Designing a minibinder for a sigma factor-like protein

The target was a sigma factor-like helix-turn-helix DNA-binding protein from the Staphylococcus intermedius group, or possibly one domain of it. Its site was a largely helical surface of nonpolar and aromatic side chains, interspersed with charged ones.

Target sequence: MTTTPLDTSANQLKDMSTSHLNLMLEDIIRTLKPTHRTWFRFYLQGYQQKEIQQLMQVSATTVRKYKIATFRHIKQVLTQDDLKKGF

The starting point was a helical minibinder of 93 residues: SAEEAYRKLSSIVERMTDEEAVILLVALLFIAKRRGESQSGNSVISVLIPVFGERVLDDPRIESVFRALGMHEDYLELKREFEERMRREREAQ

Co-folded model of the target and the binder:
Amino acid sequence: MTTTPLDTSANQLKDMSTSHLNLMLEDIIRTLKPTHRTWFRFYLQGYQQKEIQQLMQVSATTVRKYKIATFRHIKQVLTQDDLKKGF
Amino acid sequence: SAEEAYRKLSSIVERMTDEEAVILLVALLFIAKRRGESQSGNSVISVLIPVFGERVLDDPRIESVFRALGMHEDYLELKREFEERMRREREAQ
Repeated sequence: MTTTPLDTSANQLKDMSTSHLNLMLEDIIRTLKPTHRTWFRFYLQGYQQKEIQQLMQVSATTVRKYKIATFRHIKQVLTQDDLKKGF
Repeated sequence: SAEEAYRKLSSIVERMTDEEAVILLVALLFIAKRRGESQSGNSVISVLIPVFGERVLDDPRIESVFRALGMHEDYLELKREFEERMRREREAQ
């Protein structure tokens, strides 16, 4: 049987397994403060804001603050030359 | 599988603003480069295209996030590759 060259786009999608995605997400998580880590792990699992409030025993305002601070932190890590090494 | 990973990432990103989504996806790009995965292909680009579609080309907010991250050249390369793919599709018709 003649092998067709594998479609590069389809093969590249197959290079990112769930295990690889989880490892990369964990690398991001390691840059966060412990409280923001806990929040982000719940968030990535699909928990809604009210569920996270209950799991972490915090207010809705606090959950919103965790989200804002987490993405601000990730953005800061990405925009500074020294912090690009932090991943 | 890759389809499962894509579905998981898409479901995570759907709950975000565009800025948050770009920040996460760009962070994944840097991690992929650090782990050597960018040498094996365009794994993050493959995720960006299904998530954002043509908005990568047309939405100045997406370009602004890349620029703020110091990745404006990476954005231009992504845009060029997407435009080339569209040209090939027109020729195939």

All structures and binding outcomes described here were computed, not measured. Each step made one or more changes to the best binder so far, called the template, and was judged against it.

1. We began with Leu24 to Phe, in the binder's second helix, where the leucine only grazed the target's Leu25, Ile28, Phe40 and Phe71. Predicted binding was essentially unchanged, and the template stayed. The ring settled against target Leu25, Ile28, Phe40 and Leu44, so there seemed to be room for it, but no clear reward.

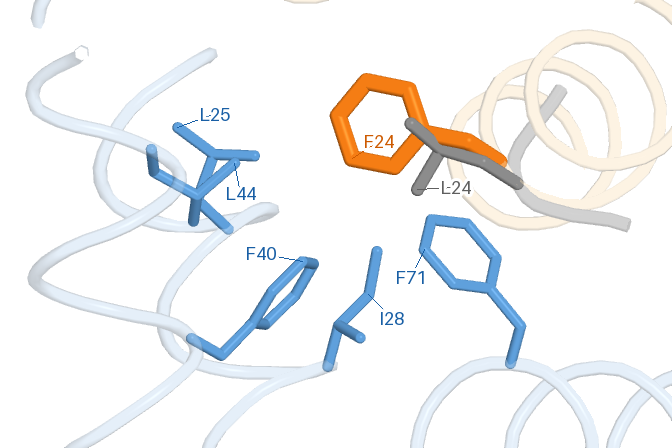
Leu24 to Phe near target Leu25, Ile28, Phe40, Leu44 and Phe71, with the old side chain gray, the new one orange and target residues blue. Dashes in these pictures mark polar contacts in a single prediction; only those that persist from model to model count as bonds in the text.

2. Next came Arg34 to Phe, Arg35 to Ile and Val47 to Ile. On the target, Arg34 had brushed Gly86 and Phe87, Arg35 had formed a salt bridge with Asp27 near the like-charged Arg30, and Val47 had touched Met16. The trio was predicted to impair binding severely and was dropped. No reliable complex emerged. Losing the salt bridge was a plausible cause, though the changes could not be separated.

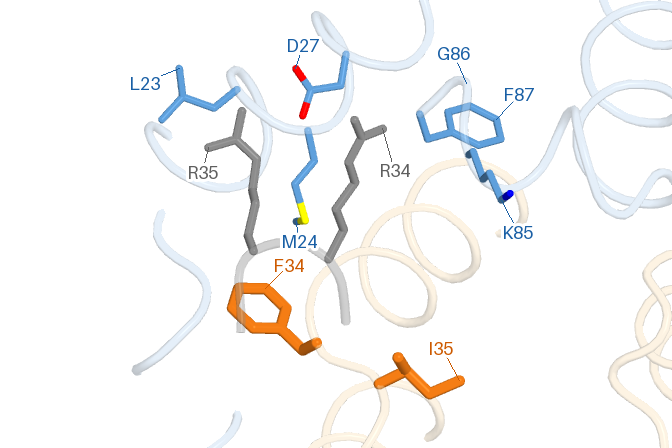
Arg35 to Ile and Arg34 to Phe, laid onto the earlier pose, near target Asp27, Gly86 and Phe87.

3. Lys8 to Arg altered a first-helix residue that lay against the target's Leu21 and hydrogen-bonded to its Asn22. The swap was predicted to be harmless, but was not adopted. Arginine kept both contacts and added a hydrogen bond to the backbone of target Leu44, suggesting that either long, basic side chain would serve.

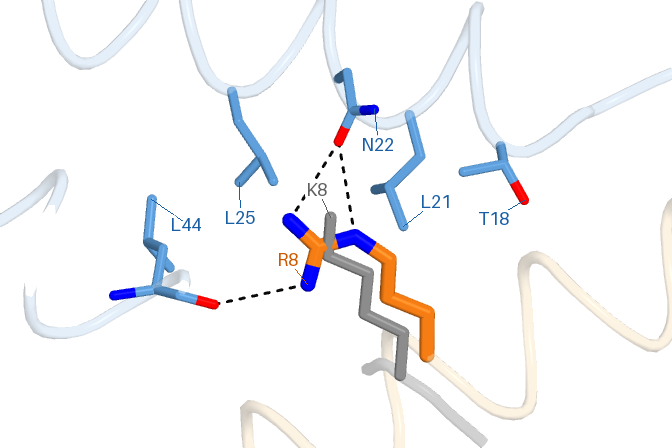
Lys8 to Arg beside target Leu21, Asn22 and Leu44.

4. This step combined Val26 to Gln, Glu37 to Tyr and Val65 to Ile. Val26 had rested on target Leu78, the loop residue Glu37 had skimmed target His20, and Val65 had no lasting target contact. The result was a better predicted binder and became the template. The pose shifted, and Tyr37 lay against the target's His20 and Met24, while Gln26 and Ile65 made no persistent contact. An aromatic ring probably covered that patch better than a carboxylate, although its share of the gain was not isolated.

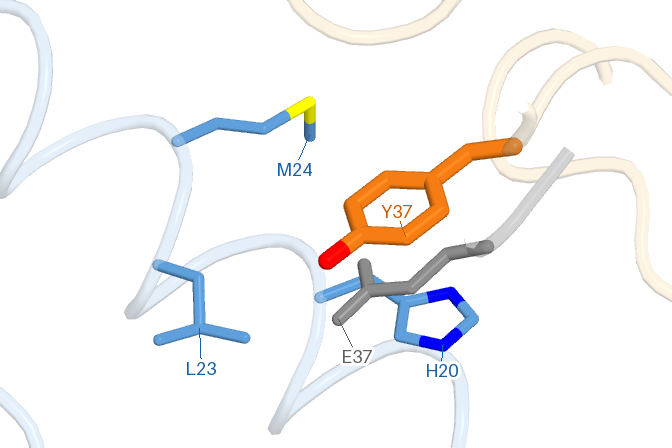
Glu37 to Tyr beside target His20, Leu23 and Met24.

5. Ala2 to Val, Ala27 to Trp and Ala32 to Met enlarged three alanines. On the target, Ala2 had touched Asp15, Ala27 had sat against Ile28 and Leu78, and Ala32 had just reached Met24. Predicted binding diminished sharply, so the template stood. Val2 met target Lys14, Met32 met target Met24, and Trp27 spread across the target's Ile28, Thr31, His73, Ile74, Val77 and Leu78. Meanwhile, binder Ile23 lost its hold on target Phe71. The tryptophan may have wedged the surfaces apart despite its extra contacts.

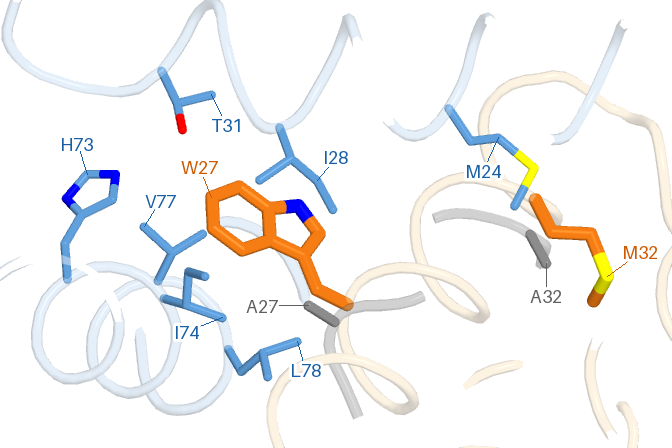
Ala27 to Trp and Ala32 to Met among target Met24, Ile28, Thr31, Ile74 and Leu78.

6. Then came Lys8 to Ile, Ile12 to Asp, Ile23 to Met and Val44 to Asn. In this template, Lys8 touched the target's Gln45; Ile12 its Tyr43, Leu44 and Gly46; Ile23 its Phe71, Ile74 and Lys75; and Val44 its Ser17, His20 and Met24. This was a far poorer predicted binder and was discarded. It could not be placed on the target with confidence. Putting aspartate and asparagine into largely nonpolar contacts was a likely burden, since buried polar groups give up their water.

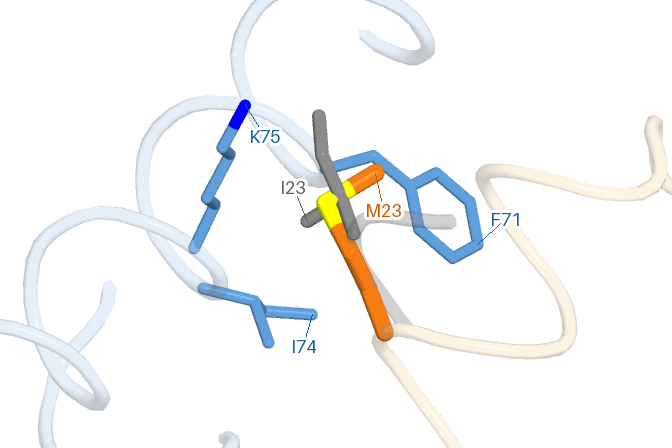
Ile23 to Met near target Phe71, Ile74 and Lys75.

7. Gln39 to Met changed a loop residue with no regular partner on the target. It was predicted to improve binding and was carried forward. Met39 reached the target's Met16, and the pose shifted so that binder Ala5 and Tyr6 also met that residue, while binder Ile12 lost some contacts. The flexible, nonpolar methionine probably helped gather a hydrophobic cluster around target Met16.

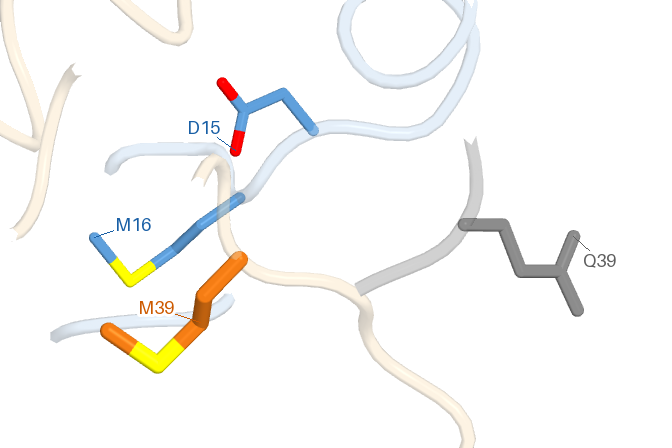
Gln39 to Met near target Asp15 and Met16, with the old binder laid onto the new pose.

8. Asp18 to Ser, Leu24 to Phe, Leu28 to Ile and Gly41 to Leu came together. Asp18 and Gly41 had no lasting target contact; Leu24 lightly touched the target's Leu25, Ile28 and Phe40, and Leu28 lay on its Leu21, Met24 and Ile28. The set was predicted to boost binding and gave the next template. Phe24 fitted more snugly against the same partners, binder Ile28 kept target Met24 and Ile28, and Ser18 and Leu41 remained unengaged. Binder Ala27, Phe30 and Ala32 gained contacts, though Glu19 lost its salt bridge to target Lys75. Since Phe24 alone had been neutral earlier, the benefit may have come from its companions or a combined repacking.

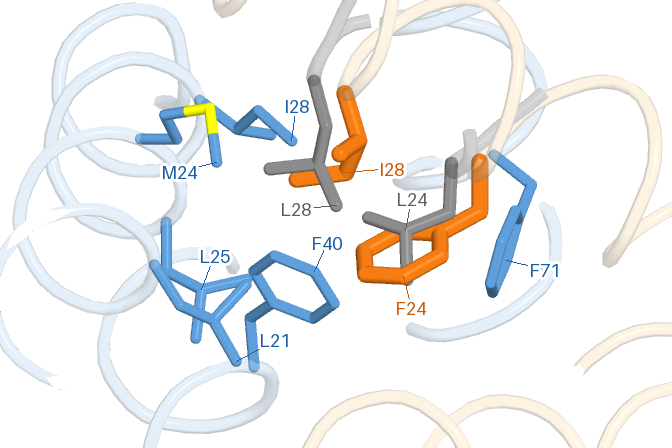
Leu28 to Ile and Leu24 to Phe against target Leu21, Met24, Leu25, Ile28 and Phe40.

9. Asn42 to Asp placed a charge in the third helix, where the asparagine had no stable contact with the target. Predicted binding held level, and the template was retained. Aspartate found no partner either, which probably explained the indifference.

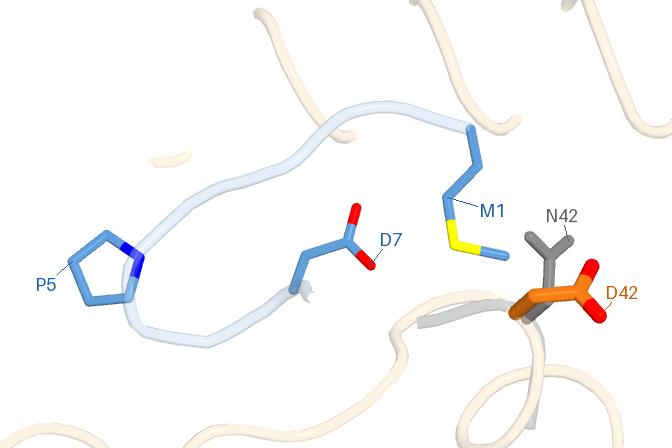
Asn42 to Asp, with target Met1, Pro5 and Asp7.

10. Lys8 to Arg was then joined by Tyr37 to Phe and Met39 to Pro. The old residues had engaged the target's Leu21 and Asn22, its His20 and Met24, and its Met16, respectively. The combination was predicted to be harmless, without displacing the template. Arg8 and Phe37 preserved their contacts, hinting that the tyrosine hydroxyl was dispensable. Pro39 only grazed target Asp15 and Met16, but a new hydrogen bond from the backbone of binder Ser40 to target Asp15 may have compensated.

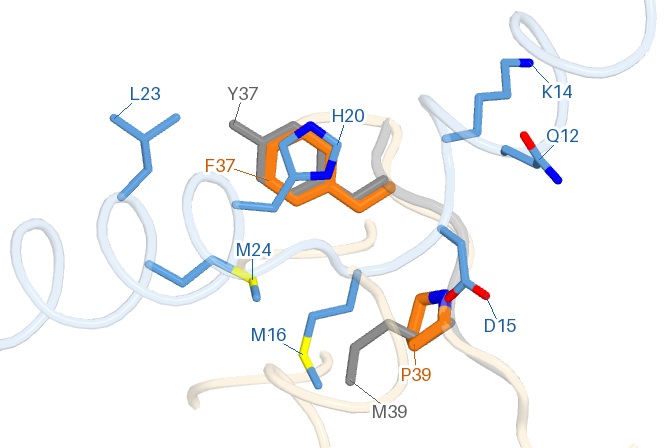
Tyr37 to Phe and Met39 to Pro near target Asp15, Met16, His20 and Met24.

11. The next changes were Ile23 to Met, Phe30 to Ile and Glu54 to Tyr. Ile23 had rested on the target's Phe71, Ile74 and Lys75, and Phe30 on its Lys84 and Phe87; Glu54 had no steady partner there. Together they were predicted to be harmful and were set aside. Met23 traded target Ile74 for Leu78, Ile30 scarcely reached target Leu78 and Phe87, and Tyr54 stayed unengaged. A poorer fit at 23 or the missing ring at 30 could have been responsible.

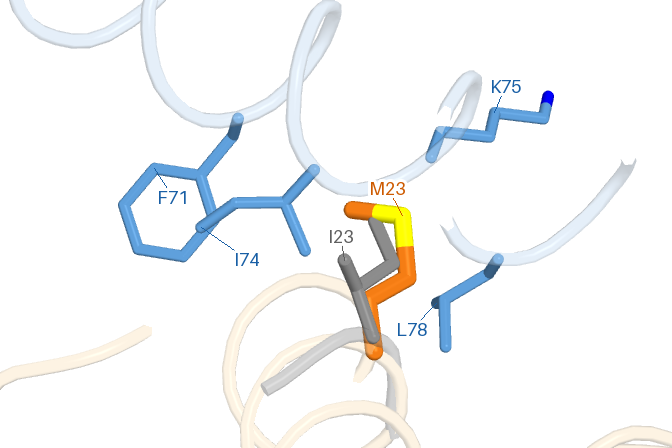
Ile23 to Met beside target Phe71, Ile74, Lys75 and Leu78.

12. Tyr37 to Trp came with Glu54 to Tyr, Arg55 to Lys and Glu81 to Asn. Only Tyr37 had consistently touched the target, at His20 and Met24. The variant was a poorer predicted binder and was not kept. Trp37 added target Leu23 and the other new residues made no lasting contact, while binder Ala27 and Phe30 lost target Phe87. The larger ring may have disturbed the fit, though Tyr54, shared with the previous step, was also a suspect.

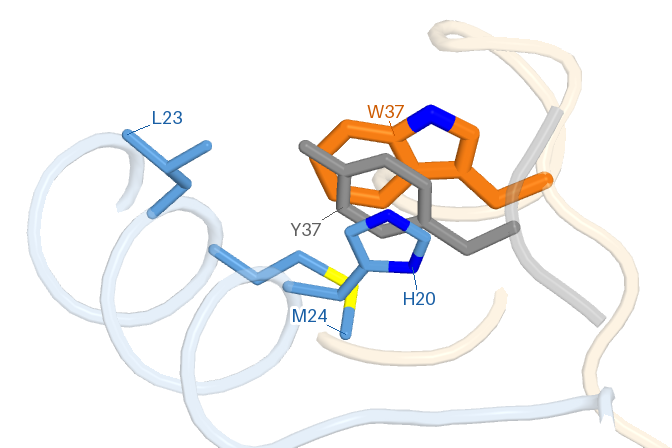
Tyr37 to Trp against target His20, Leu23 and Met24.

13. Ala2 to Arg, Lys8 to Ile and Tyr37 to Phe followed. Ala2 had brushed the target's Met16, Lys8 had engaged its Leu21 and Asn22, and Tyr37 had covered its His20 and Met24. Predicted binding hardly moved, leaving the template in place. Arg2 touched target Asp15, and Phe37 added target Leu23. Ile8 kept target Leu21 but gave up the hydrogen bond, which therefore seemed inessential.

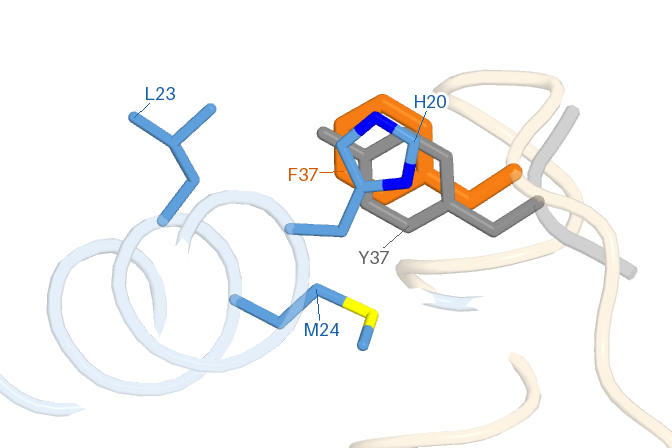
Tyr37 to Phe beside target His20, Leu23 and Met24.

14. Ile65 to Gly removed a fourth-helix side chain that made no regular contact with the target. The change was predicted to diminish binding and was rejected. Glycine made none either, so interface contacts offered no explanation. It may have loosened the binder's own fold, since glycine favors helices poorly and leaves a gap.

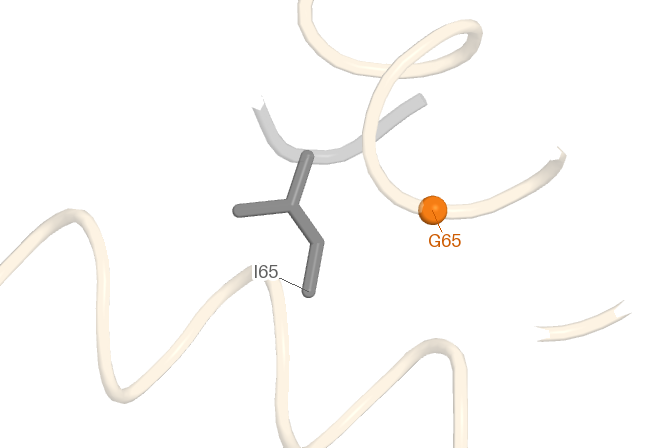
Ile65 to Gly, with the old binder laid onto the new pose and no target residue close enough to draw.

15. Asn42 to Phe put a ring in place of the third helix's unpartnered asparagine. It made no real difference to predicted binding and was not taken up. Phe42 formed no lasting target contact, though binder Ala27 lost target Phe87. As with aspartate, the position appeared tolerant because it lay outside the interface.

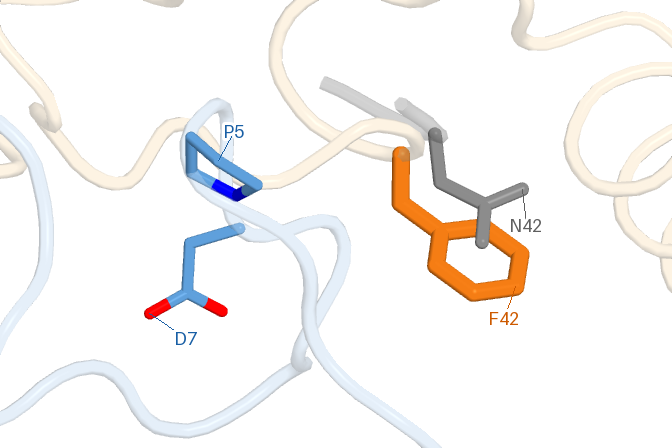
Asn42 to Phe, with target Pro5 and Asp7.

16. Glu20 to Arg reversed the charge of a second-helix residue that formed a salt bridge with the target's Lys67 and leaned on its Phe71. This single change was predicted to impair binding drastically and was dropped. No dependable pose remained, most likely because attraction to target Lys67 had given way to repulsion.

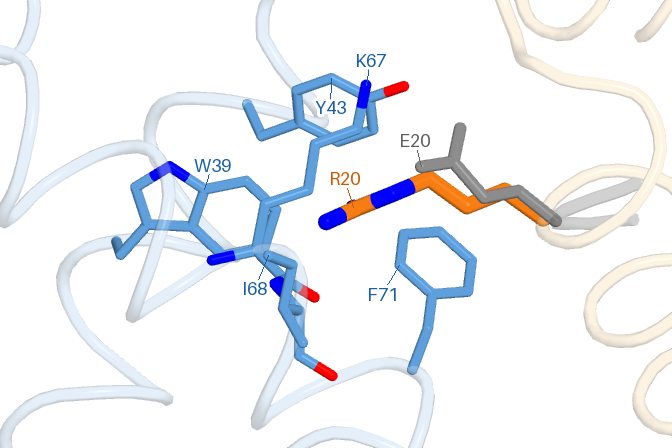
Glu20 to Arg, laid onto the earlier pose, near target Tyr43, Lys67 and Phe71.

The best design was the template from step 8, a far better predicted binder than the start, with a confidently modelled interface. It carried Asp18 to Ser, Leu24 to Phe, Val26 to Gln, Leu28 to Ile, Glu37 to Tyr, Gln39 to Met, Gly41 to Leu and Val65 to Ile.

Final sequence: SAEEAYRKLSSIVERMTSEEAVIFLQAILFIAKRRGYSMSLNSVISVLIPVFGERVLDDPRIESIFRALGMHEDYLELKREFEERMRREREAQ

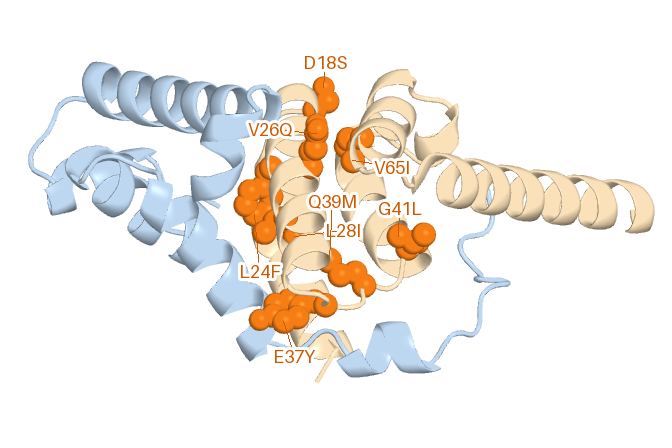
The final complex, with the target pale blue, the binder pale orange and side chains that differ from the start as orange spheres.

What did this target want? The predictions favored a nonpolar face along the binder's second helix: Ile23 against target Phe71 and Ile74, Phe24, Ile28 and Ile31 around target Ile28, a small Ala27, and Phe30 against target Phe87. Charged partners flanked it, with Glu20 facing target Lys67 and, less certainly, Arg35 facing target Asp27. The predictions also favored nonpolar Ile12 on target Leu44, tyrosine or phenylalanine at binder position 37 over target His20 and Met24, and methionine over glutamine at 39, beside target Met16. Binder positions 8 and 42 were permissive.

The clearest things to avoid were arginine at binder position 20 and glycine at 65. Changes made only in groups also cast suspicion on tryptophan at 27 or 37, polar residues at 12 or 44, methionine at 23, isoleucine at 30, tyrosine at 54 and removal of the arginines at 34 and 35.